Client: The target is a PRC-barrel domain-containing protein from Actinomycetes.

Target sequence: MNEQAQVPQVPLVKLGDTDLVLADPSDDIRGRTVVDAAGEKVGKVDGLFLDHDEAKVRLLEVVDGGFLGLGKESRLIPVELVRSVDDDQVVIDRDQQTVIGAPGYDPELTDAPDYFDNLYDYYEVGPFWAPGAMYRRPPYHP

Starting minibinder: SIEPREEQLARLRDRARRAAYLGGPEPEDENERYAAEVEDMDGNLVFVPIGRLTPDQLRRVLATLQ

In silico complex, binder last:
């Protein structure tokens, strides 16, 4: 199924499964705590999904460690929602409850063909892969 | 003959790994868009944008492209 399955229409790859590398150590935000604008913890960055064609990080894979009751699911957060990044934290522009309610990600159970469309629609973020979509770079603190 | 640094970097760009970034605009310097694996003083392997390679590092990396 995997090798013959229609992958998502986007060229998303997980860091470590591709020939792309993060050449700026400060861009490797895995392990950092994700908080909302009120400071409520959402989880920690466990993985990064990259756009192979544009060499950009597009999604943060966030796991809560069980404290939010998300079960086996993680949450993929579009980088367009990142308000700021520093050495300790990633601050996102949606509250904790919004992330809890998002379509969960479980590579064994999630129906991948529609998942990314549903995810970007949920967050009201323009899909970077759609025809006519404008690229949006995340607001990154210099 | 001694090859100019920019020609050395151009050859390395064809073989180097593509550098991915979390945020900010795409680097204008083409030598920040590719990275090569180099050995630090402790023997650890690290990726460094090719435009930041020292002359010794660049020479060593180019030698591996043969």
């Amino acid at each position: 199924m995997n090798e013959q399955a229609q992958v998502p229409q986007v060229p998303l790859v997980k860091l470590g499964d591709t020939d792309l590398v993060l050449a700026d150590p400060s861009d490797d935000i895995r392990g950092r705590t994700v908080v909302d604008a009120a400071g409520e913890k959402v989880g920690k960055v466990d993985g990064l999904f990259l756009d192979h064609d544009e060499a950009k990080v597009r999604l943060l894979e966030v796991v809560d460690g069980g404290f939010l009751g998300l079960g086996k699911e993680s949450r993929l957060i579009p980088v367009e929602l990142v308000r700021s990044v520093d050495d300790d934290q990633v601050v996102i522009d949606r509250d904790q409850q919004t992330v809890i309610g998002a379509p969960g990600y479980d590579p064994e159970l999630t129906d991948a063909p529609d998942y990314f469309d549903n995810l970007y629609d949920y967050y009201e973020v323009g899909p970077f892969w759609a025809p006519g979509a404008m690229y949006r770079r995340p607001p990154y603190h210099p | 003959s001694i090859e100019p640094r920019e020609e050395q970097l151009a050859r390395l760009r064809d073989r180097a790994r593509r550098a991915a970034y979390l945020g900010g605009p795409e680097p204008e310097d083409e030598n920040e868009r590719y990275a090569a694996e180099v050995e630090d003083m402790d023997g650890n392997l690290v990726f460094v944008p090719i435009g930041r390679l020292t002359p010794d590092q660049l020479r060593r990396v180019l030698a591996t492209l043969q």

Consultant: Every structure here is a computed model of binder and target, and every outcome is a prediction, not a measurement.

Client: The first step swaps A to M at position 20 of the binder. What happens?

Consultant: The modelled interaction gets weaker. A20, on the binder's first strand, pairs its backbone with target V21 and rests against target A55. With methionine there is no reliable pose, possibly because the longer side chain lacks room. The start remains the running best.

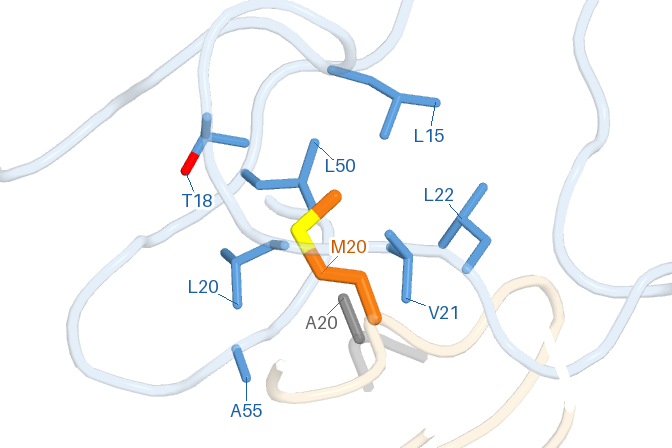
A to M at position 20, overlaid on the earlier pose, with the old side chain gray, the new orange, and target residues including V21 and A55 blue. These views use one predicted model apiece and draw its polar contacts as dashes; some don't hold up in repeat predictions, and the text doesn't count them.

Client: And A to T at position 20?

Consultant: It is far inferior by the score, and its placement is uncertain. Threonine branches right beside the backbone, which may crowd the pairing with target V21. Alanine stays.

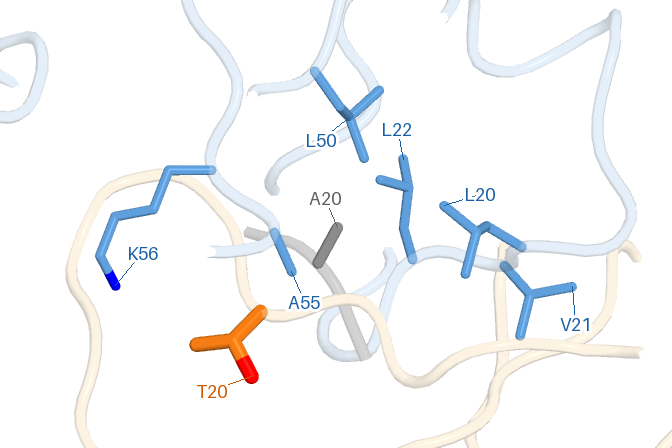
A to T at position 20, near target V21, L22 and A55.

Client: What about E to P at position 26?

Consultant: The modelled interaction gets stronger, making this the running best. The loop glutamate only grazes target K56 and R137, and proline only grazes target E54, so contacts explain little. Proline may help by stiffening the loop.

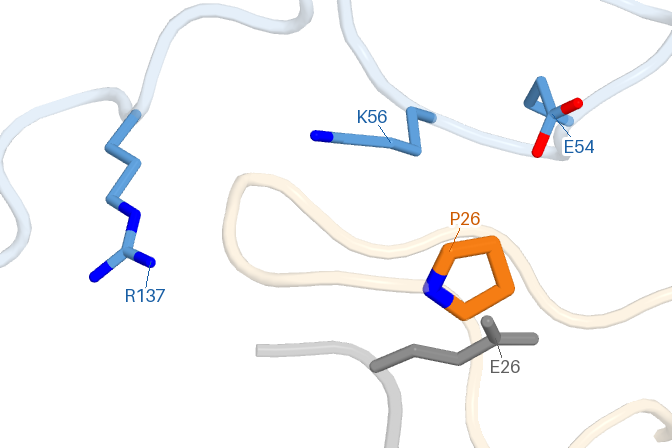
E to P at position 26, near target E54, K56 and R137.

Client: How do R to L at position 18 and A to Y at position 19 fare together?

Consultant: The pair is far inferior by the score and is dropped. On the first strand, R18 lies against target L20, pairs with the V21 backbone and hydrogen-bonds to the H52 backbone. Binder A19 skims target V21, A23 and A55. The variant has no dependable pose, and either swap could be responsible.

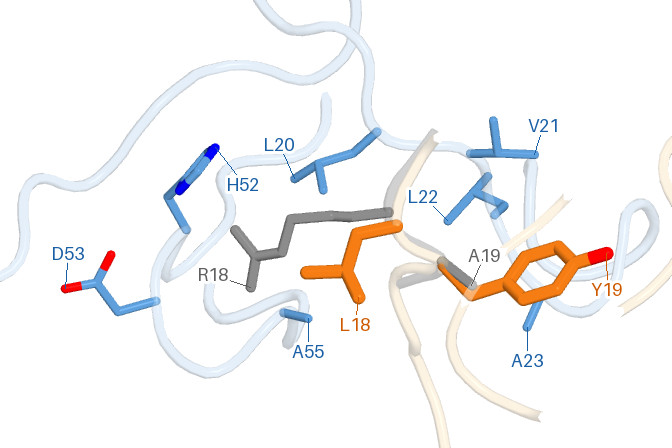
R to L at position 18 and A to Y at position 19, near target L20, A23 and H52.

Client: What about R to A at position 18 with Y to S at position 21?

Consultant: The modelled interaction gets much weaker, so neither is kept. Binder Y21, on the same strand, leans on target A23 and pairs with the backbone of A55 and V57. Shrinking both side chains may strip support from that strand, though the new contacts are uncertain.

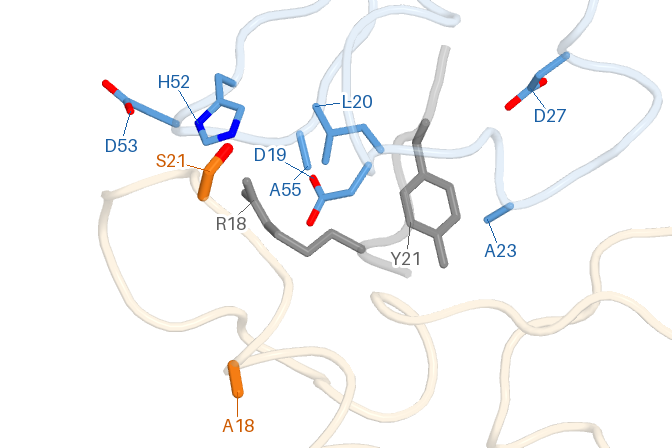
R to A at position 18 and Y to S at position 21, overlaid on the earlier pose near target L20, A23 and H52.

Client: And D to A at position 14?

Consultant: By the score it is about level, and the running best stands. Neither residue at this site in the first helix keeps contact with the target. Binder R18 gains a hydrogen bond to the target D53 backbone, without evident benefit.

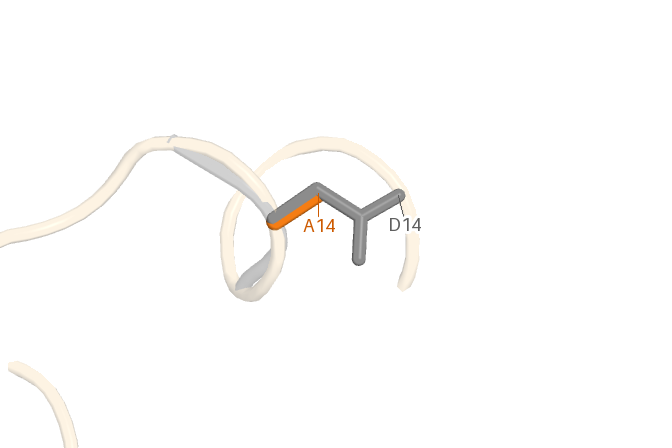
D to A at position 14, with the old binder overlaid on the new pose and no target residue nearby.

Client: What does G to N at position 23 do?

Consultant: It weakens the modelled interaction and is set aside. The loop glycine's backbone hydrogen-bonds to target Y140, whereas asparagine merely brushes target D27, K56 and Y135. That loss may matter, even though binder R18 again picks up target D53.

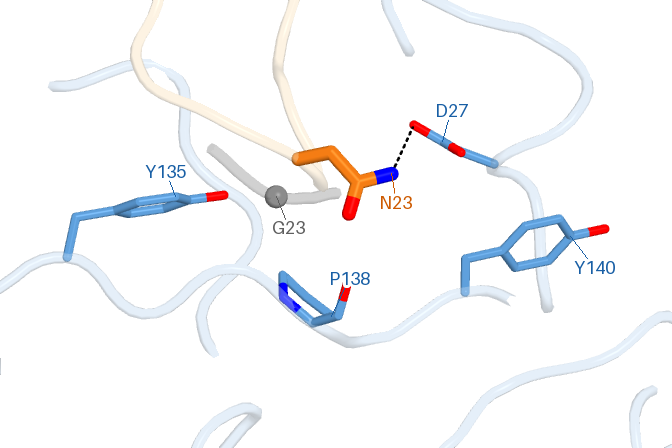
G to N at position 23, near target D27, Y135 and Y140.

Client: How about A to Y at position 20?

Consultant: The result is far inferior by the score, so alanine stays. In the running best, its backbone pairs with target V21 and A23 while its methyl meets A55. Tyrosine leaves the binder without a clear placement, again suggesting too little space.

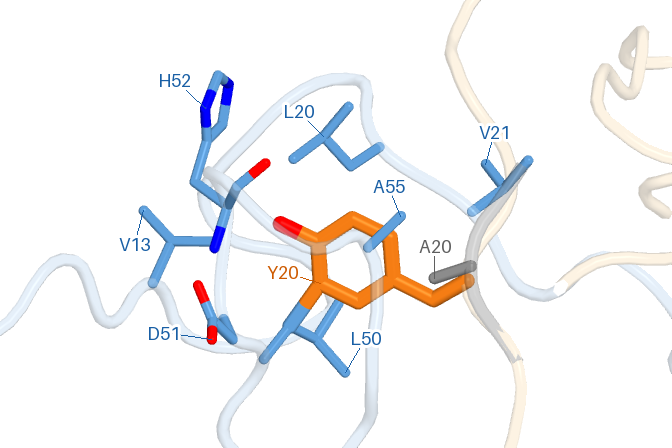
A to Y at position 20, near target V21, L50 and A55.

Client: What comes of R to T at position 5?

Consultant: This step is superior by the score, and T5 joins P26 in the running best. Neither residue at this loop site holds a target contact, so the effect is presumably indirect. Binder R18 gains a hydrogen bond to the target D53 backbone, binder A19 settles against target A23, and binder Y21 against target K56. Meanwhile, binder R17 loses its bond to the target D19 backbone.

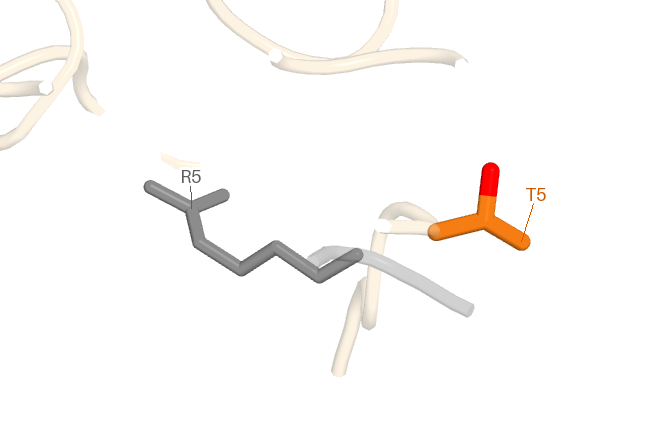
R to T at position 5, with the old binder overlaid on the new pose and no target residue nearby.

Client: And R to Y at position 17 with G to Q at position 24?

Consultant: The modelled interaction weakens sharply, and both are dropped. R17, on the first strand, rests on target V21, while the loop's G24 skims target K56 and Y135 through R137. No trustworthy pose emerges, and the two effects cannot be separated.

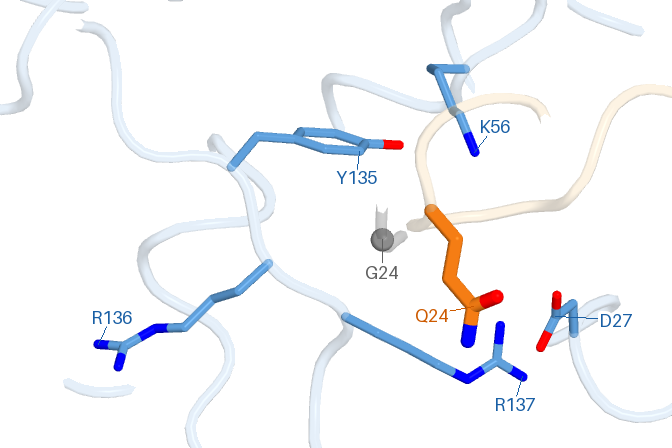
G to Q at position 24, overlaid on the earlier pose near target K56, Y135 and R137.

Client: What about Y to F at position 21?

Consultant: It is far inferior by the score, so tyrosine stays. Phenylalanine keeps the contact with target A23 and the backbone pairing with A55 and V57, but no longer presses against K56. Hydrogen bonds also vanish between the binder P25 backbone and target K56, and between binder R52 and the target A23 backbone. Only a hydroxyl is removed, so it may help position the surrounding residues.

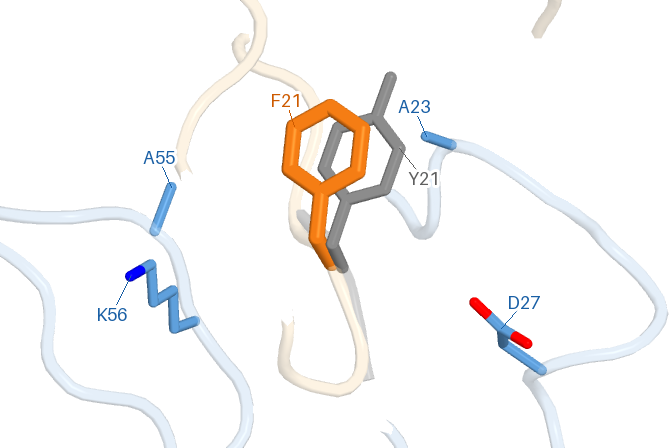
Y to F at position 21, near target A23, D27, A55 and K56.

Client: How do L to R at position 22 and G to E at position 24 fare?

Consultant: Together they make the modelled interaction much weaker, and neither carries forward. L22, in the loop after the first strand, nestles against target D27 and V57, while binder G24 makes only glancing contacts. Added charge or bulk may disturb this loop, but the pose is too uncertain to tell.

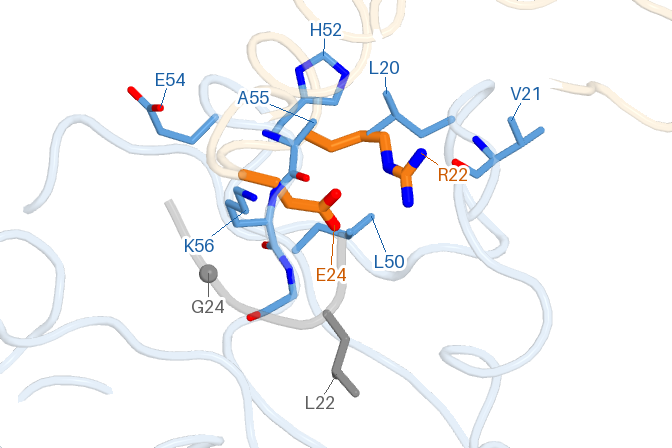
L to R at position 22 and G to E at position 24, overlaid on the earlier pose near target K56 and V57.

Client: And G to N at position 24 with F to E at position 47?

Consultant: That variant is far inferior by the score, lacks a reliable pose and is dropped. F47, on the third strand, covers target V21, a nonpolar side chain that should suit glutamate poorly. Losing the flexible glycine could also contribute.

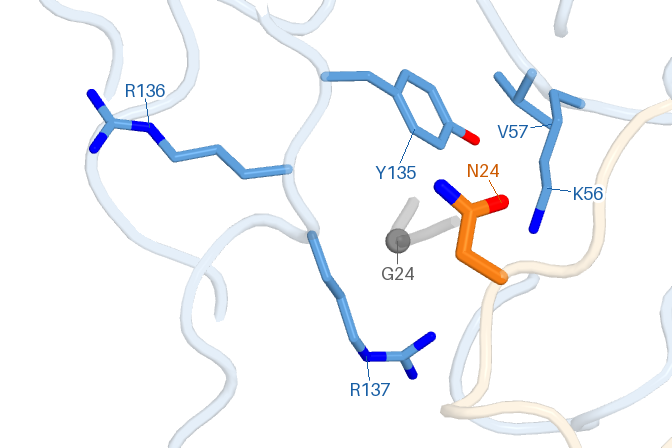
G to N at position 24, overlaid on the earlier pose near target K56, Y135 and R137.

Client: What does Y to A at position 21 do?

Consultant: The modelled interaction gets far weaker, and Y21 is retained. Alanine could in principle make the same backbone bonds to target A55 and V57, yet the binder cannot be placed with confidence. Tyrosine's fit against target A23 and K56 probably supports that pairing.

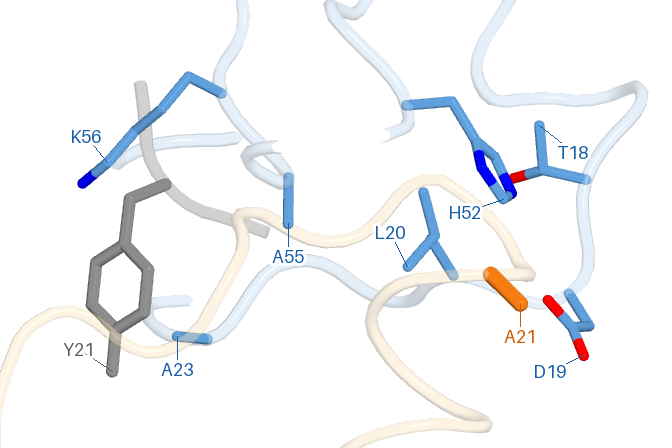
Y to A at position 21, overlaid on the earlier pose near target A23, A55 and K56.

Client: How about A to K at position 20?

Consultant: By the score it is far inferior, so A20 remains. No clear pose replaces alanine's fit against target V21, A23 and A55. Methionine, threonine, tyrosine and lysine differ in chemistry but are all larger than alanine, which points to size.

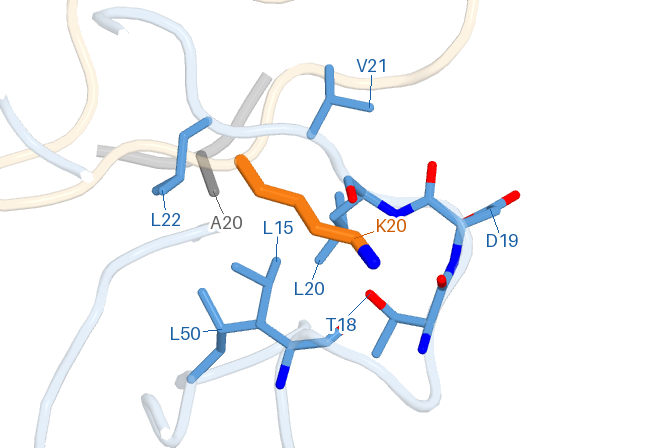
A to K at position 20, overlaid on the earlier pose near target L20, V21 and L22.

Client: And R to V at position 52?

Consultant: The modelled interaction is essentially unchanged, and the running best keeps arginine. This loop residue hydrogen-bonds to the target A23 backbone, while valine makes no lasting contact, so that bond appears dispensable.

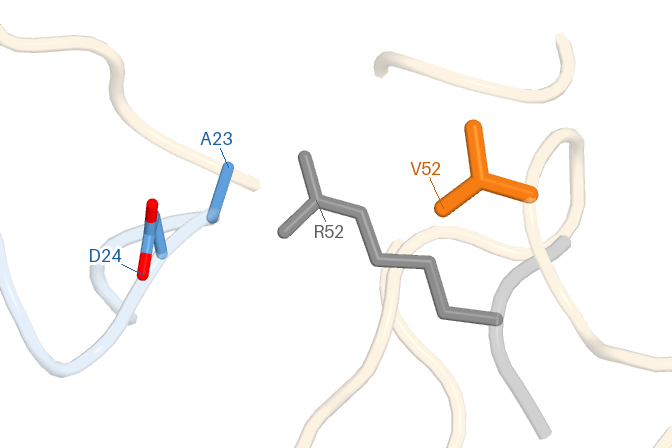
R to V at position 52, near target A23 and D24.

Client: What about P to I at position 49?

Consultant: The swap greatly weakens the modelled interaction and is not kept. P49, on the third strand, sits against target A23, and isoleucine gives no dependable pose. Both are nonpolar, so proline's compact shape or backbone restraint may be what counts.

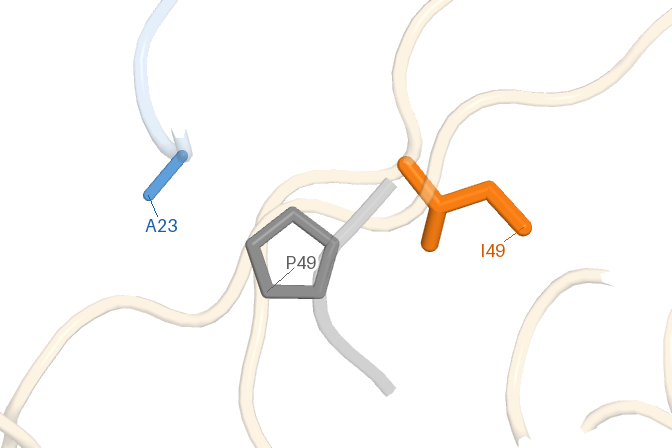
P to I at position 49, overlaid on the earlier pose near target A23.

Client: How do D to A at position 14 and G to N at position 23 fare together?

Consultant: The pair is superior by the score and becomes the running best. Position 14 still has no steady contact, but N23 hydrogen-bonds to target D27, where glycine only grazes K56 and Y135 through R137. Binder L22 gains contact with target I29 and a backbone bond to target K56, while binder Y21 and P25 lose their hold on that lysine. Neither swap helps alone, but those steps lack T5, so the gain may depend on the combination, on T5, or on both.

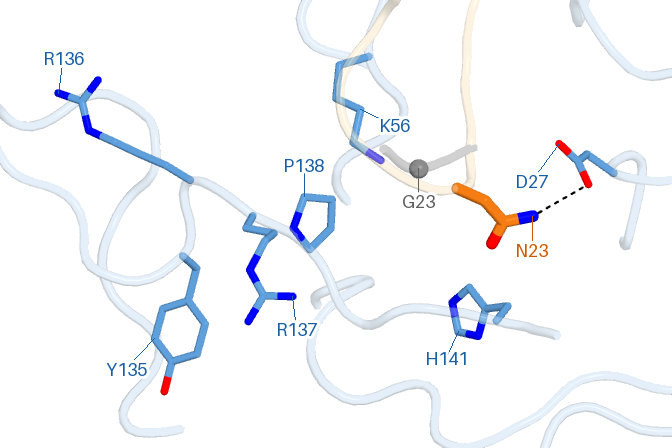
G to N at position 23, near target D27, K56 and Y135.

Client: And R to N at position 18?

Consultant: The modelled interaction gets much weaker, so arginine stays. R18 lies along target L20, pairs with V21 and hydrogen-bonds to the backbone of H52 and D53. Asparagine yields no reliable pose and is probably too short to span those sites.

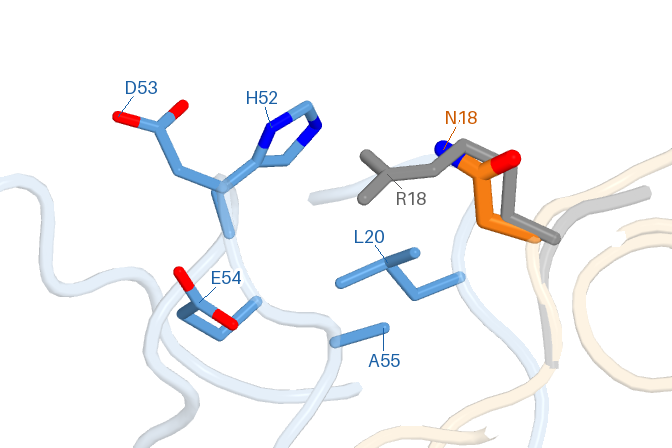
R to N at position 18, near target L20, H52 and D53.

Client: Which design is best overall?

Consultant: The one carrying R to T at position 5, D to A at position 14, G to N at position 23 and E to P at position 26. It is far superior to the start by the score, and its interface is predicted with confidence.

Its sequence: SIEPTEEQLARLRARARRAAYLNGPPPEDENERYAAEVEDMDGNLVFVPIGRLTPDQLRRVLATLQ

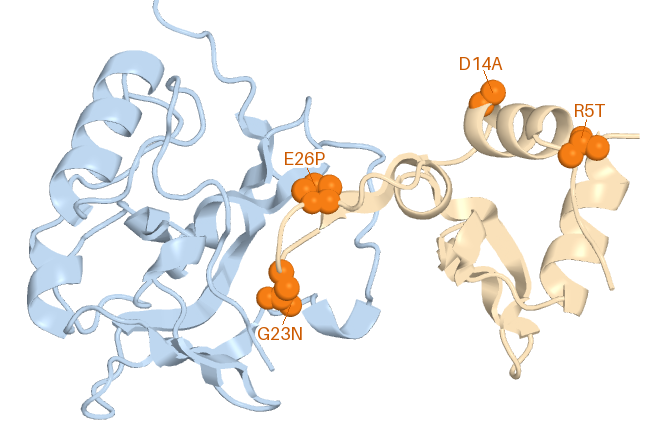
The whole final complex, with the target pale blue, the binder pale orange and side chains that differ from the start as orange spheres.

Client: So what does this target want from a binder?

Consultant: The predictions favor a strand, binder positions 17 to 21, whose backbone pairs with target V21, A23, A55 and V57. Along it they prefer arginine at 18 to reach the backbone of target H52 and D53, a small alanine at 20, and tyrosine, hydroxyl included, at 21. Nonpolar side chains surround this pairing: binder L22 against target I29 and V57, binder F47 against target V21, and binder P49 against target A23.

In the adjoining loop they favor proline at 26 and, alongside T5 and A14, an asparagine at 23 that bonds to target D27. Position 52 tolerates valine. They disfavor extra bulk at 20, shorter side chains at 18 or 21, and isoleucine at 49. Keeping binder R17, A19, L22, G24 and F47 looks prudent too, though that evidence comes only from paired swaps.